# Antibody Fv variants against a bacterial cytosolic protein

The target is a cytosolic protein from bacteria, or possibly one domain of it. The site spans helices, a short strand and neighbouring loops, where several acidic side chains lie beside a small hydrophobic patch.

Target sequence: MGIFNTLFSGSNEPKKEKNIQWLPLTTKTQLDDIQSKSLTKTQAIFKHSTRCGISRMVLKQFESDFNLNEDQIDLIFLDLLVYRDISNEIAERFQVMHESPQILIIRNGVVVAHSSHGGINDLDINKYI

Starting Fv: VH: QVQLQESGPGLVKPSETLSLTCTVSGFSVRRSSWHWVRQAPGKGLEWLGVIRKPGSTNYNTPFTSRLTISVDTSKNQFSLKLSSVTAADTAVYYCARAVSGYFLHWGQGTLVTVSS VL: EIVLTQSPDFQSVTPKEKVTITCRASQSVSHDLHWYQQKPDQSPKLLIKHASTLQSGIPSRFSGSGSGTDFTLTINSLEAEDAATYYCQQSYSATYTFGQGTKLEIK

Modelled complex:
Amino acid sequence: MGIFNTLFSGSNEPKKEKNIQWLPLTTKTQLDDIQSKSLTKTQAIFKHSTRCGISRMVLKQFESDFNLNEDQIDLIFLDLLVYRDISNEIAERFQVMHESPQILIIRNGVVVAHSSHGGINDLDINKYI
Amino acid sequence: QVQLQESGPGLVKPSETLSLTCTVSGFSVRRSSWHWVRQAPGKGLEWLGVIRKPGSTNYNTPFTSRLTISVDTSKNQFSLKLSSVTAADTAVYYCARAVSGYFLHWGQGTLVTVSS
Amino acid sequence: EIVLTQSPDFQSVTPKEKVTITCRASQSVSHDLHWYQQKPDQSPKLLIKHASTLQSGIPSRFSGSGSGTDFTLTINSLEAEDAATYYCQQSYSATYTFGQGTKLEIK
Repeated sequence: MGIFNTLFSGSNEPKKEKNIQWLPLTTKTQLDDIQSKSLTKTQAIFKHSTRCGISRMVLKQFESDFNLNEDQIDLIFLDLLVYRDISNEIAERFQVMHESPQILIIRNGVVVAHSSHGGINDLDINKYI
Repeated sequence: QVQLQESGPGLVKPSETLSLTCTVSGFSVRRSSWHWVRQAPGKGLEWLGVIRKPGSTNYNTPFTSRLTISVDTSKNQFSLKLSSVTAADTAVYYCARAVSGYFLHWGQGTLVTVSS
Repeated sequence: EIVLTQSPDFQSVTPKEKVTITCRASQSVSHDLHWYQQKPDQSPKLLIKHASTLQSGIPSRFSGSGSGTDFTLTINSLEAEDAATYYCQQSYSATYTFGQGTKLEIK
């Protein structure tokens, strides 16, 4: 037990990967759940286009800077290539114009902050926990 | 009330390093993105770069080889170093706090002259 | 790089008149376009954020409009204290840029 574990442990490097728990948003009815959960736990919807270089760069920087855990906030991912109809529903329901990329912070059933494009990485998400 | 104040030498010799510090009051330097912007005499505003959180920087392309922005959380400050300066680097230097892409708080600005 | 081109570069204006300043982006910046006022020997001051949202404490005579590539700052009834240089700035890309500025002077 110990020698075998020591050999495998000795070959391990410290993990460099940041495992962010993204929750996929793939149905409009999930928005009802998100609003309900936002009464007790902050919900963050990140709209992303996986083919857009700016969107990918903004997302990579957001992930690199992210320092909260799943007990503090739900991070929700919306793929805009597939689910533009859900983005349109978000814009209508929350009265926030659609942008790509865009983050929306939801508390108490309403959007309390949003940011788009390069400005996403100026947003202090910790303010809304 | 958030306040930003630039400090550093007003005169720097060519080929040396320009070094400025921005002192932040009324807000934690750890909780925002902090930018440097400059303005050459009689010219417009030029964005230099940003530091967001420990080790997270982005620099305007012409400055990537010469610019370093850093943060000192113990002093609630962030700093600019620009190496190998020339007369073209003579400008008023501003530190600024951005929110969602716009600059909400600005320092007073400090003139740095690059001259022999 | 996203280039912002303001028009005009300079304008001499009469108090109480409506003033319009334009900013054109070299590519779409969506609504990520912000306006600043800078008086001589002062730091810039935010006027309008995200194309059309008036910053708290700014007089309602200032307004912004536009999206994509074409943006407008309007001063509906110019006051003497509005003599200043005005800048647009985009935050659509990770590299922020400013327009070259528009100087307003009082006749």

Binder residues carry the prefix HC (heavy chain) or LC (light chain), and unprefixed residues belong to the target. Numbering is sequential along each chain. All structures and effects on binding are a structure prediction model's presumably sensible estimates, and none is measured. Each variant is built on and compared with the template, the best design so far.

## 1. LC Tyr92→Gln

LC Tyr92, in CDR-L3, rests against Ile54 and His117 and shares a backbone hydrogen bond with Gly118. With glutamine here, the variant comes out behind in the prediction and is dropped. It cannot be placed reliably on the target, but a flexible amide is plausibly a poor substitute for the ring's broad packing surface.

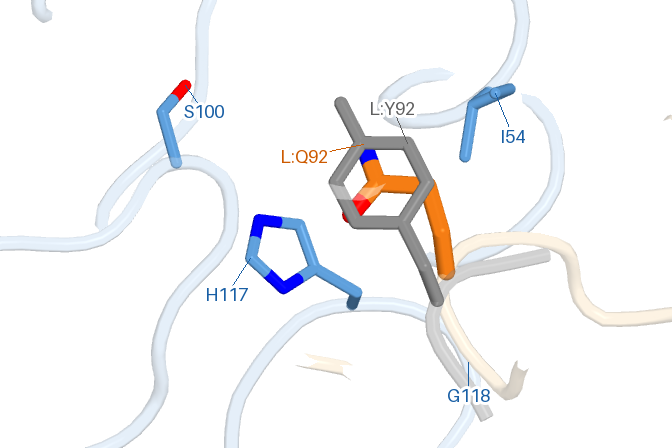
LC Tyr92→Gln beside target Ile54, His117 and Gly118, with the old side chain gray, the new one orange and target residues blue. Each close-up shows one of several predicted models, with close polar atoms joined by dashes; some don't hold up in repeat predictions, and the text doesn't count them.

## 2. HC Arg31→Asn

Asparagine replaces a CDR-H1 arginine that forms a salt bridge with Asp124. The prediction puts the variant about level with the template, which stays. HC Asn31 only grazes Asp124, suggesting that the salt bridge contributes little in this setting.

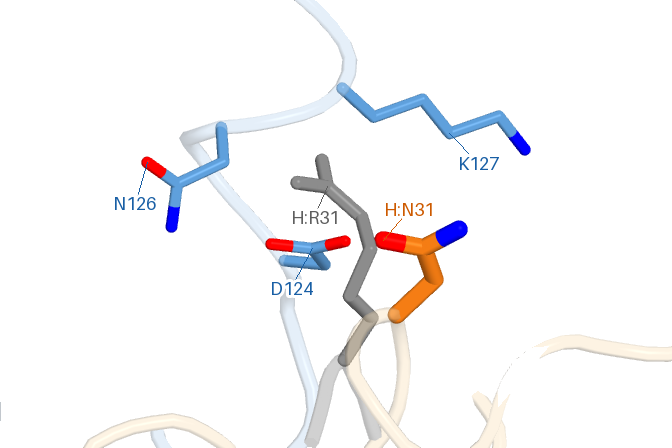
HC Arg31→Asn with target Asp124, Asn126 and Lys127.

## 3. HC Arg52→Leu, LC His31→Leu and LC Ala94→Tyr

HC Arg52, in CDR-H2, lies against Gln61 and Asn121 and forms a salt bridge with Asp65. LC His31 (CDR-L1) just reaches Met97 and Glu99, and LC Ala94 (CDR-L3) brushes Met57. The combination falls behind in the prediction and is set aside. No dependable binding geometry emerges. Losing the charge pair is one possible cause, although no change is isolated.

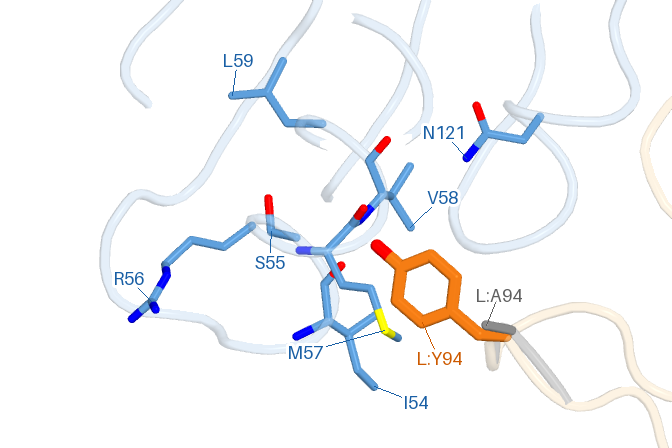
LC Ala94→Tyr, laid onto the template's pose, near target Ile54, Met57, Val58 and Asn121.

## 4. LC Ala94→Leu

Here the alanine at the edge of Met57 changes alone. Leucine comes out ahead in the prediction, and this variant becomes the template. LC Leu94 packs against Met57, so the longer aliphatic side chain probably covers hydrophobic helix surface that a methyl group hardly reaches.

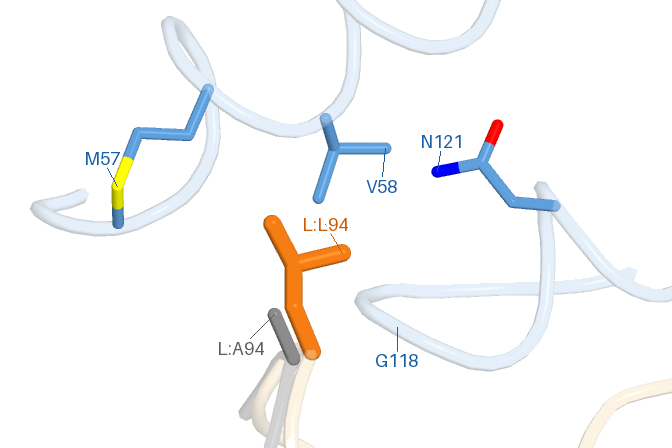
LC Ala94→Leu with target Met57, Val58, Gly118 and Asn121.

## 5. HC Ser56→Leu, HC Ala98→Val and LC Leu94→Glu

HC Ser56 (CDR-H2) hydrogen-bonds to Gln61 and Asp65, HC Ala98 (CDR-H3) sits against Asp122, and LC Leu94 covers Met57. This variant lands far behind in the prediction, leaving the template unchanged. Its contacts are uncertain. Lost hydrogen bonds, crowding at Asp122 and a charge on the hydrophobic patch could each contribute.

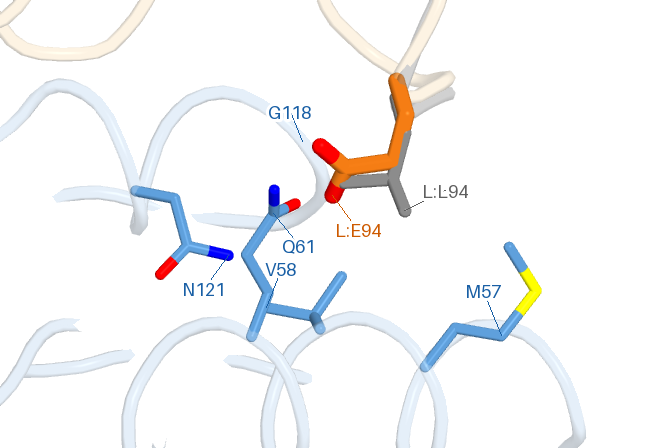
LC Leu94→Glu near target Met57, Val58 and Gln61.

## 6. HC Gly101→Glu, LC Ser30→Thr and LC Tyr96→Phe

The backbone of HC Gly101 (CDR-H3) hydrogen-bonds to Asp122, and LC Ser30 (CDR-L1) bonds to Glu99. LC Tyr96 (CDR-L3) leans on Asp122 and hydrogen-bonds to it and to the Gly118 backbone. The prediction places the variant far behind, and it is discarded. The model settles on no convincing complex. Adding a carboxylate near Asp122 while removing a hydroxyl donor may be costly, but the effects cannot be separated.

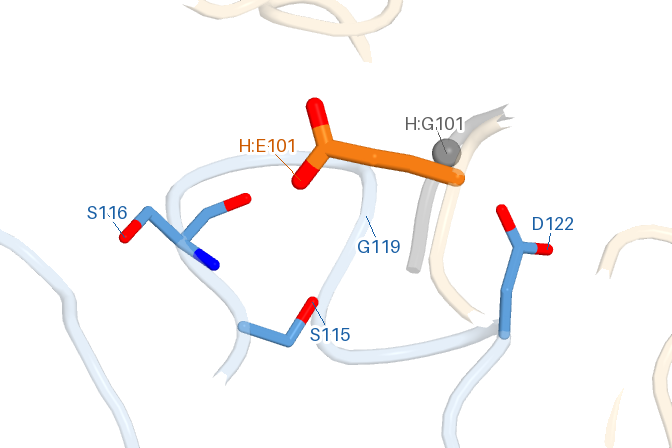
HC Gly101→Glu, laid onto the template's pose, with target Ser115, Ser116, Gly119 and Asp122.

## 7. LC Tyr96→Arg

Arginine replaces the tyrosine that links Asp122 and the Gly118 backbone. Coming out ahead in the prediction, the variant takes over as template. LC Arg96 keeps the Gly118 hydrogen bond and forms a salt bridge with Asp122, so the likely advantage is a donor that also complements the charge. Elsewhere, the HC Arg31 salt bridge to Asp124 reappears, while hydrogen bonds from HC His35 to Asp122 and LC His31 to Glu99 are lost.

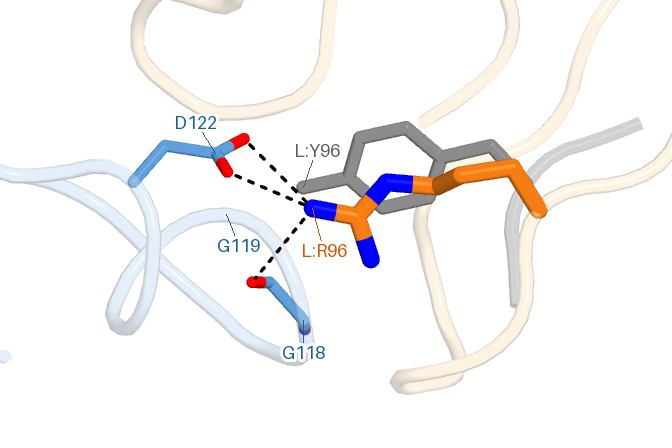
LC Tyr96→Arg with target Gly118, Gly119 and Asp122.

## 8. LC Tyr92→Lys

Lysine takes the place of the ring lying on Ile54 and His117. The result is far behind in the prediction and is not kept. LC Lys92 retains the His117 contact and the Gly118 backbone bond but loses Ile54. New hydrogen bonds from LC His31 to Glu99 and LC Asp32 to Ser116 apparently cannot make up for that hydrophobic packing.

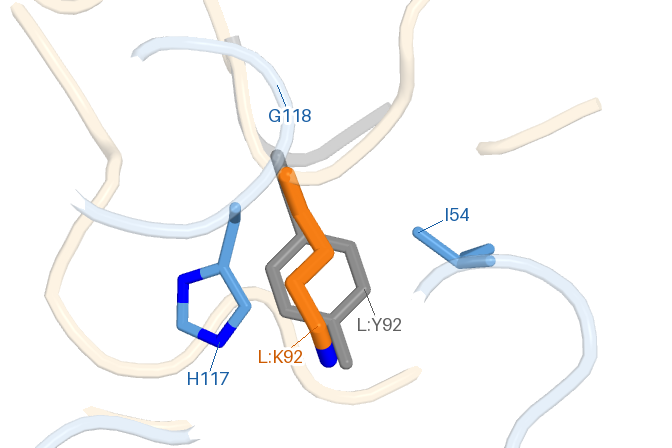
LC Tyr92→Lys with target Ile54, His117 and Gly118.

## 9. HC Asn58→Tyr

In the template, HC Asn58 of CDR-H2 hydrogen-bonds to Gln61. Tyrosine here roughly ties in the prediction, so asparagine stays. The ring gives up that bond and only skims Met57, while HC Arg52 gains packing against Asp65. These small shifts may offset one another.

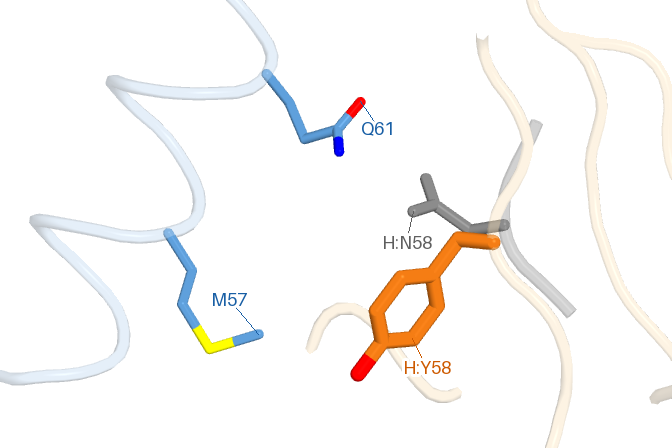
HC Asn58→Tyr with target Met57 and Gln61.

## 10. HC Ser33→Asn and LC Tyr92→Phe

HC Ser33 (CDR-H1) nestles against Asp122 and hydrogen-bonds to it, while LC Tyr92 contacts Ile54, His117 and Gly118. Together the changes come out far behind in the prediction, and neither is retained. LC Phe92 preserves the tyrosine's contacts, and HC Asn33 bonds to Asp122 and the Asn121 backbone but no longer packs against Asp122. Nearby HC contacts with Asp65, Asn121 and Asp124 rearrange. The larger amide may displace these loops, or the missing tyrosine hydroxyl may matter; the contacts do not explain so large a drop.

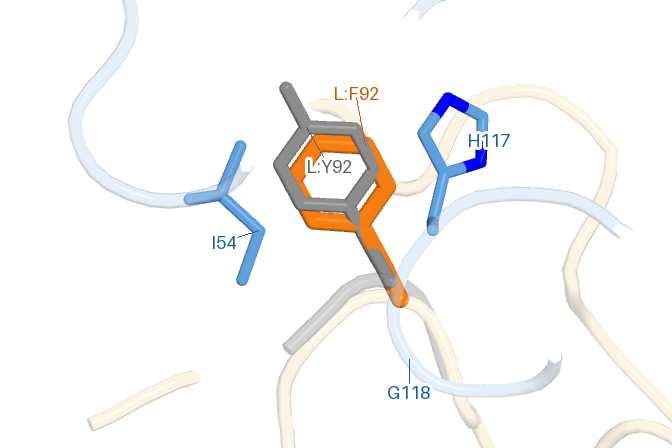
LC Tyr92→Phe with target Ile54, His117 and Gly118.

## 11. HC Arg31→Tyr, HC Asn58→Ala and LC Asp32→Leu

HC Arg31 pairs with Asp124, HC Asn58 bonds to Gln61, and LC Asp32 (CDR-L1) both touches and hydrogen-bonds to His117. In the prediction this variant trails far behind, so the template stands. Its placement is unresolved. Other substitutions at the two HC positions are tolerated singly, which casts suspicion on leucine beside His117 without establishing it as the cause.

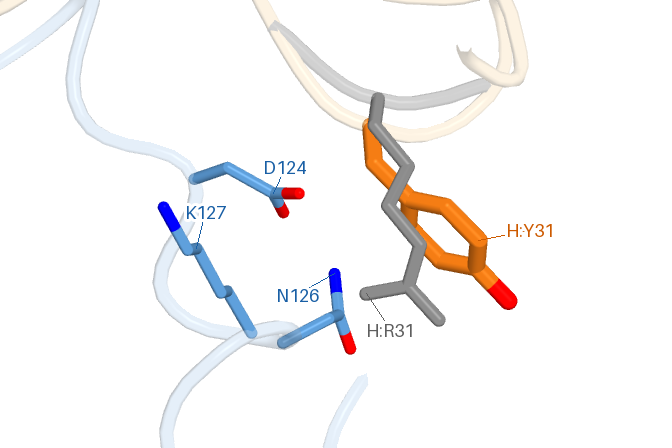
HC Arg31→Tyr with target Asp124, Asn126 and Lys127.

## 12. HC Lys53→Asn, HC Tyr102→Ser and LC Asp32→Ser

HC Lys53 (CDR-H2) lies against Asp65 and bonds to its backbone, HC Tyr102 (CDR-H3) has no consistent target contact, and LC Asp32 engages His117. The variant moves ahead in the prediction, and all three changes enter the template.

HC Asn53 only brushes Asp65 and Asn67, HC Ser102 still lacks a steady partner, and LC Ser32 keeps the His117 hydrogen bond. HC Pro54 now meets Asp65, and LC His31 bonds to Glu99. Removing a carboxylate near an acidic surface might help, but no single change can be credited.

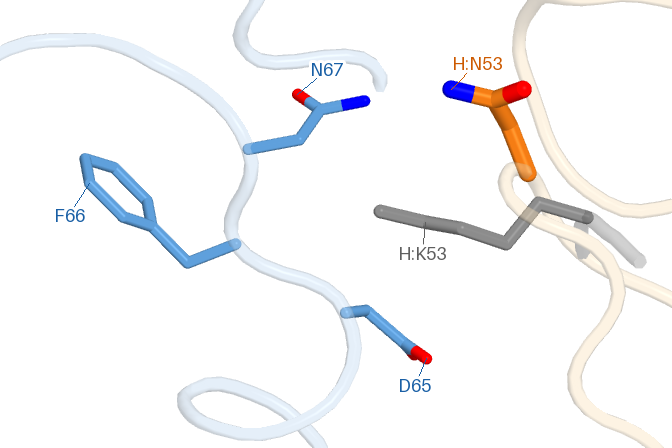
HC Lys53→Asn with target Asp65, Phe66 and Asn67.

## 13. HC Phe27→Tyr and LC His31→Arg

HC Phe27 (CDR-H1) scarcely reaches Asp124, and LC His31 hydrogen-bonds to Glu99. The prediction puts this pair ahead, and both are carried forward. HC Tyr27 hydrogen-bonds to Asp124, presumably through its added hydroxyl. LC Arg31 trades the Glu99 bond for packing against Met97, and LC Ser32 settles against His117. Either change, or both, could supply the benefit.

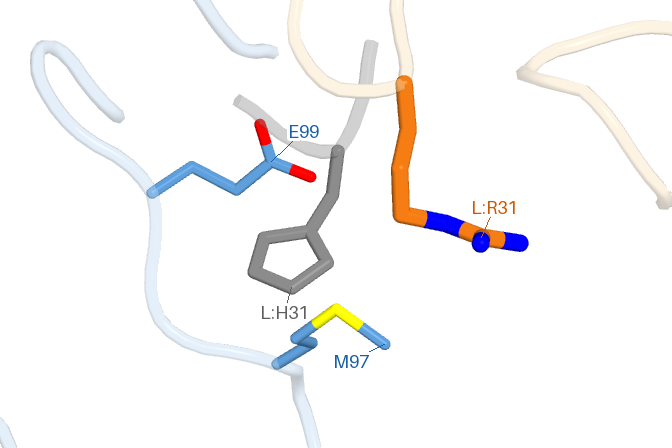
LC His31→Arg with target Met97 and Glu99.

## 14. LC Arg31→Ile

Isoleucine replaces the arginine lying along Met97. Variant and template come out about even in the prediction, and arginine remains. LC Ile31 rests against Glu99 instead, which suggests that this position does not require a positive charge.

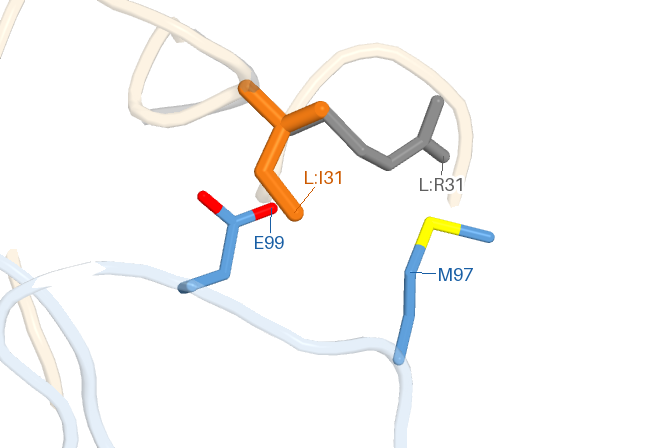
LC Arg31→Ile with target Met97 and Glu99.

## 15. HC Arg52→Gly

HC Arg52 hydrogen-bonds to Gln61, packs against Gln61 and Asn121, and forms a salt bridge with Asp65. Glycine leaves the variant behind in the prediction and is not adopted. It makes no lasting target contact, although HC His35 regains its bond to Asp122. The arginine's reach and charge probably both matter, consistent with variant 3.

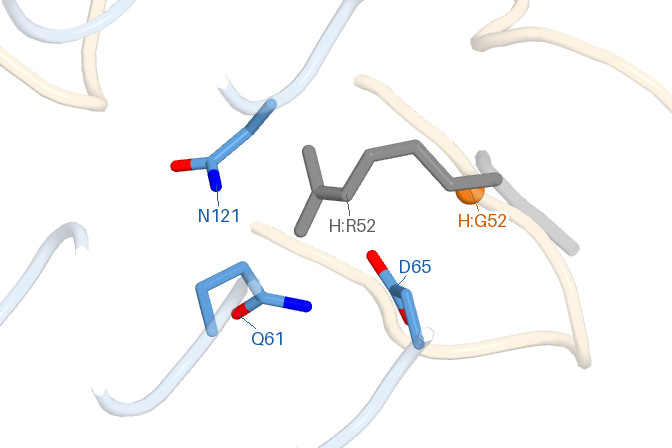
HC Arg52→Gly with target Gln61, Asp65 and Asn121.

## The resulting design

Variant 13 is the best overall and comes out far ahead of the start in the prediction, with a confidently modelled interface. It carries HC Phe27→Tyr, HC Lys53→Asn, HC Tyr102→Ser, LC His31→Arg, LC Asp32→Ser, LC Ala94→Leu and LC Tyr96→Arg.

Its sequence: VH: QVQLQESGPGLVKPSETLSLTCTVSGYSVRRSSWHWVRQAPGKGLEWLGVIRNPGSTNYNTPFTSRLTISVDTSKNQFSLKLSSVTAADTAVYYCARAVSGSFLHWGQGTLVTVSS VL: EIVLTQSPDFQSVTPKEKVTITCRASQSVSRSLHWYQQKPDQSPKLLIKHASTLQSGIPSRFSGSGSGTDFTLTINSLEAEDAATYYCQQSYSLTRTFGQGTKLEIK

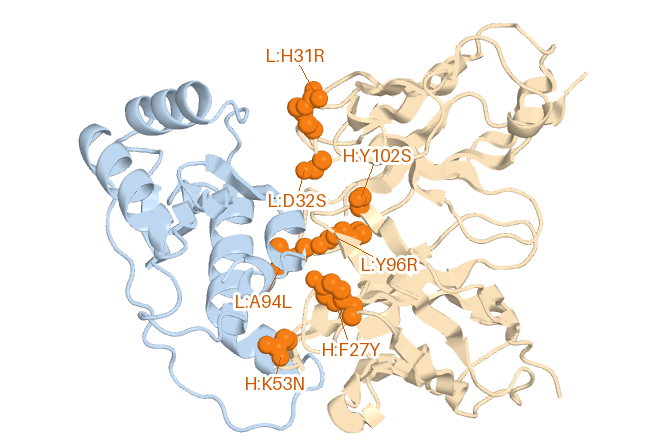
The whole final complex, with the target pale blue, the binder pale orange and side chains that differ from the start as orange spheres.

## What the predictions favor

The predictions favor hydrogen-bond donors and well-placed positive charges facing the target's aspartates. Asp122 is central, met by LC Arg96 and surrounded by the small HC Ser33, HC Ala98 and HC Gly101. HC Arg52 and HC Ser56 hold Asp65 and Gln61, while HC Tyr27 and the more dispensable HC Arg31 reach Asp124.

On the hydrophobic patch they favor tyrosine at LC 92, against Ile54 and nearby His117, and leucine at LC 94, against Met57 and Val58. The CDR-L3 backbone bonds to Gly118 and Gly119, and a small polar residue at LC 32 suits His117. HC 31, HC 58 and LC 31 each tolerate a different side chain.

The clearest things to avoid are flexible polar replacements for LC Tyr92 and removal of the HC Arg52 side chain. Bulk or negative charge near Asp122, and an acid at LC 94, also look unfavorable, though that evidence comes only from combined changes.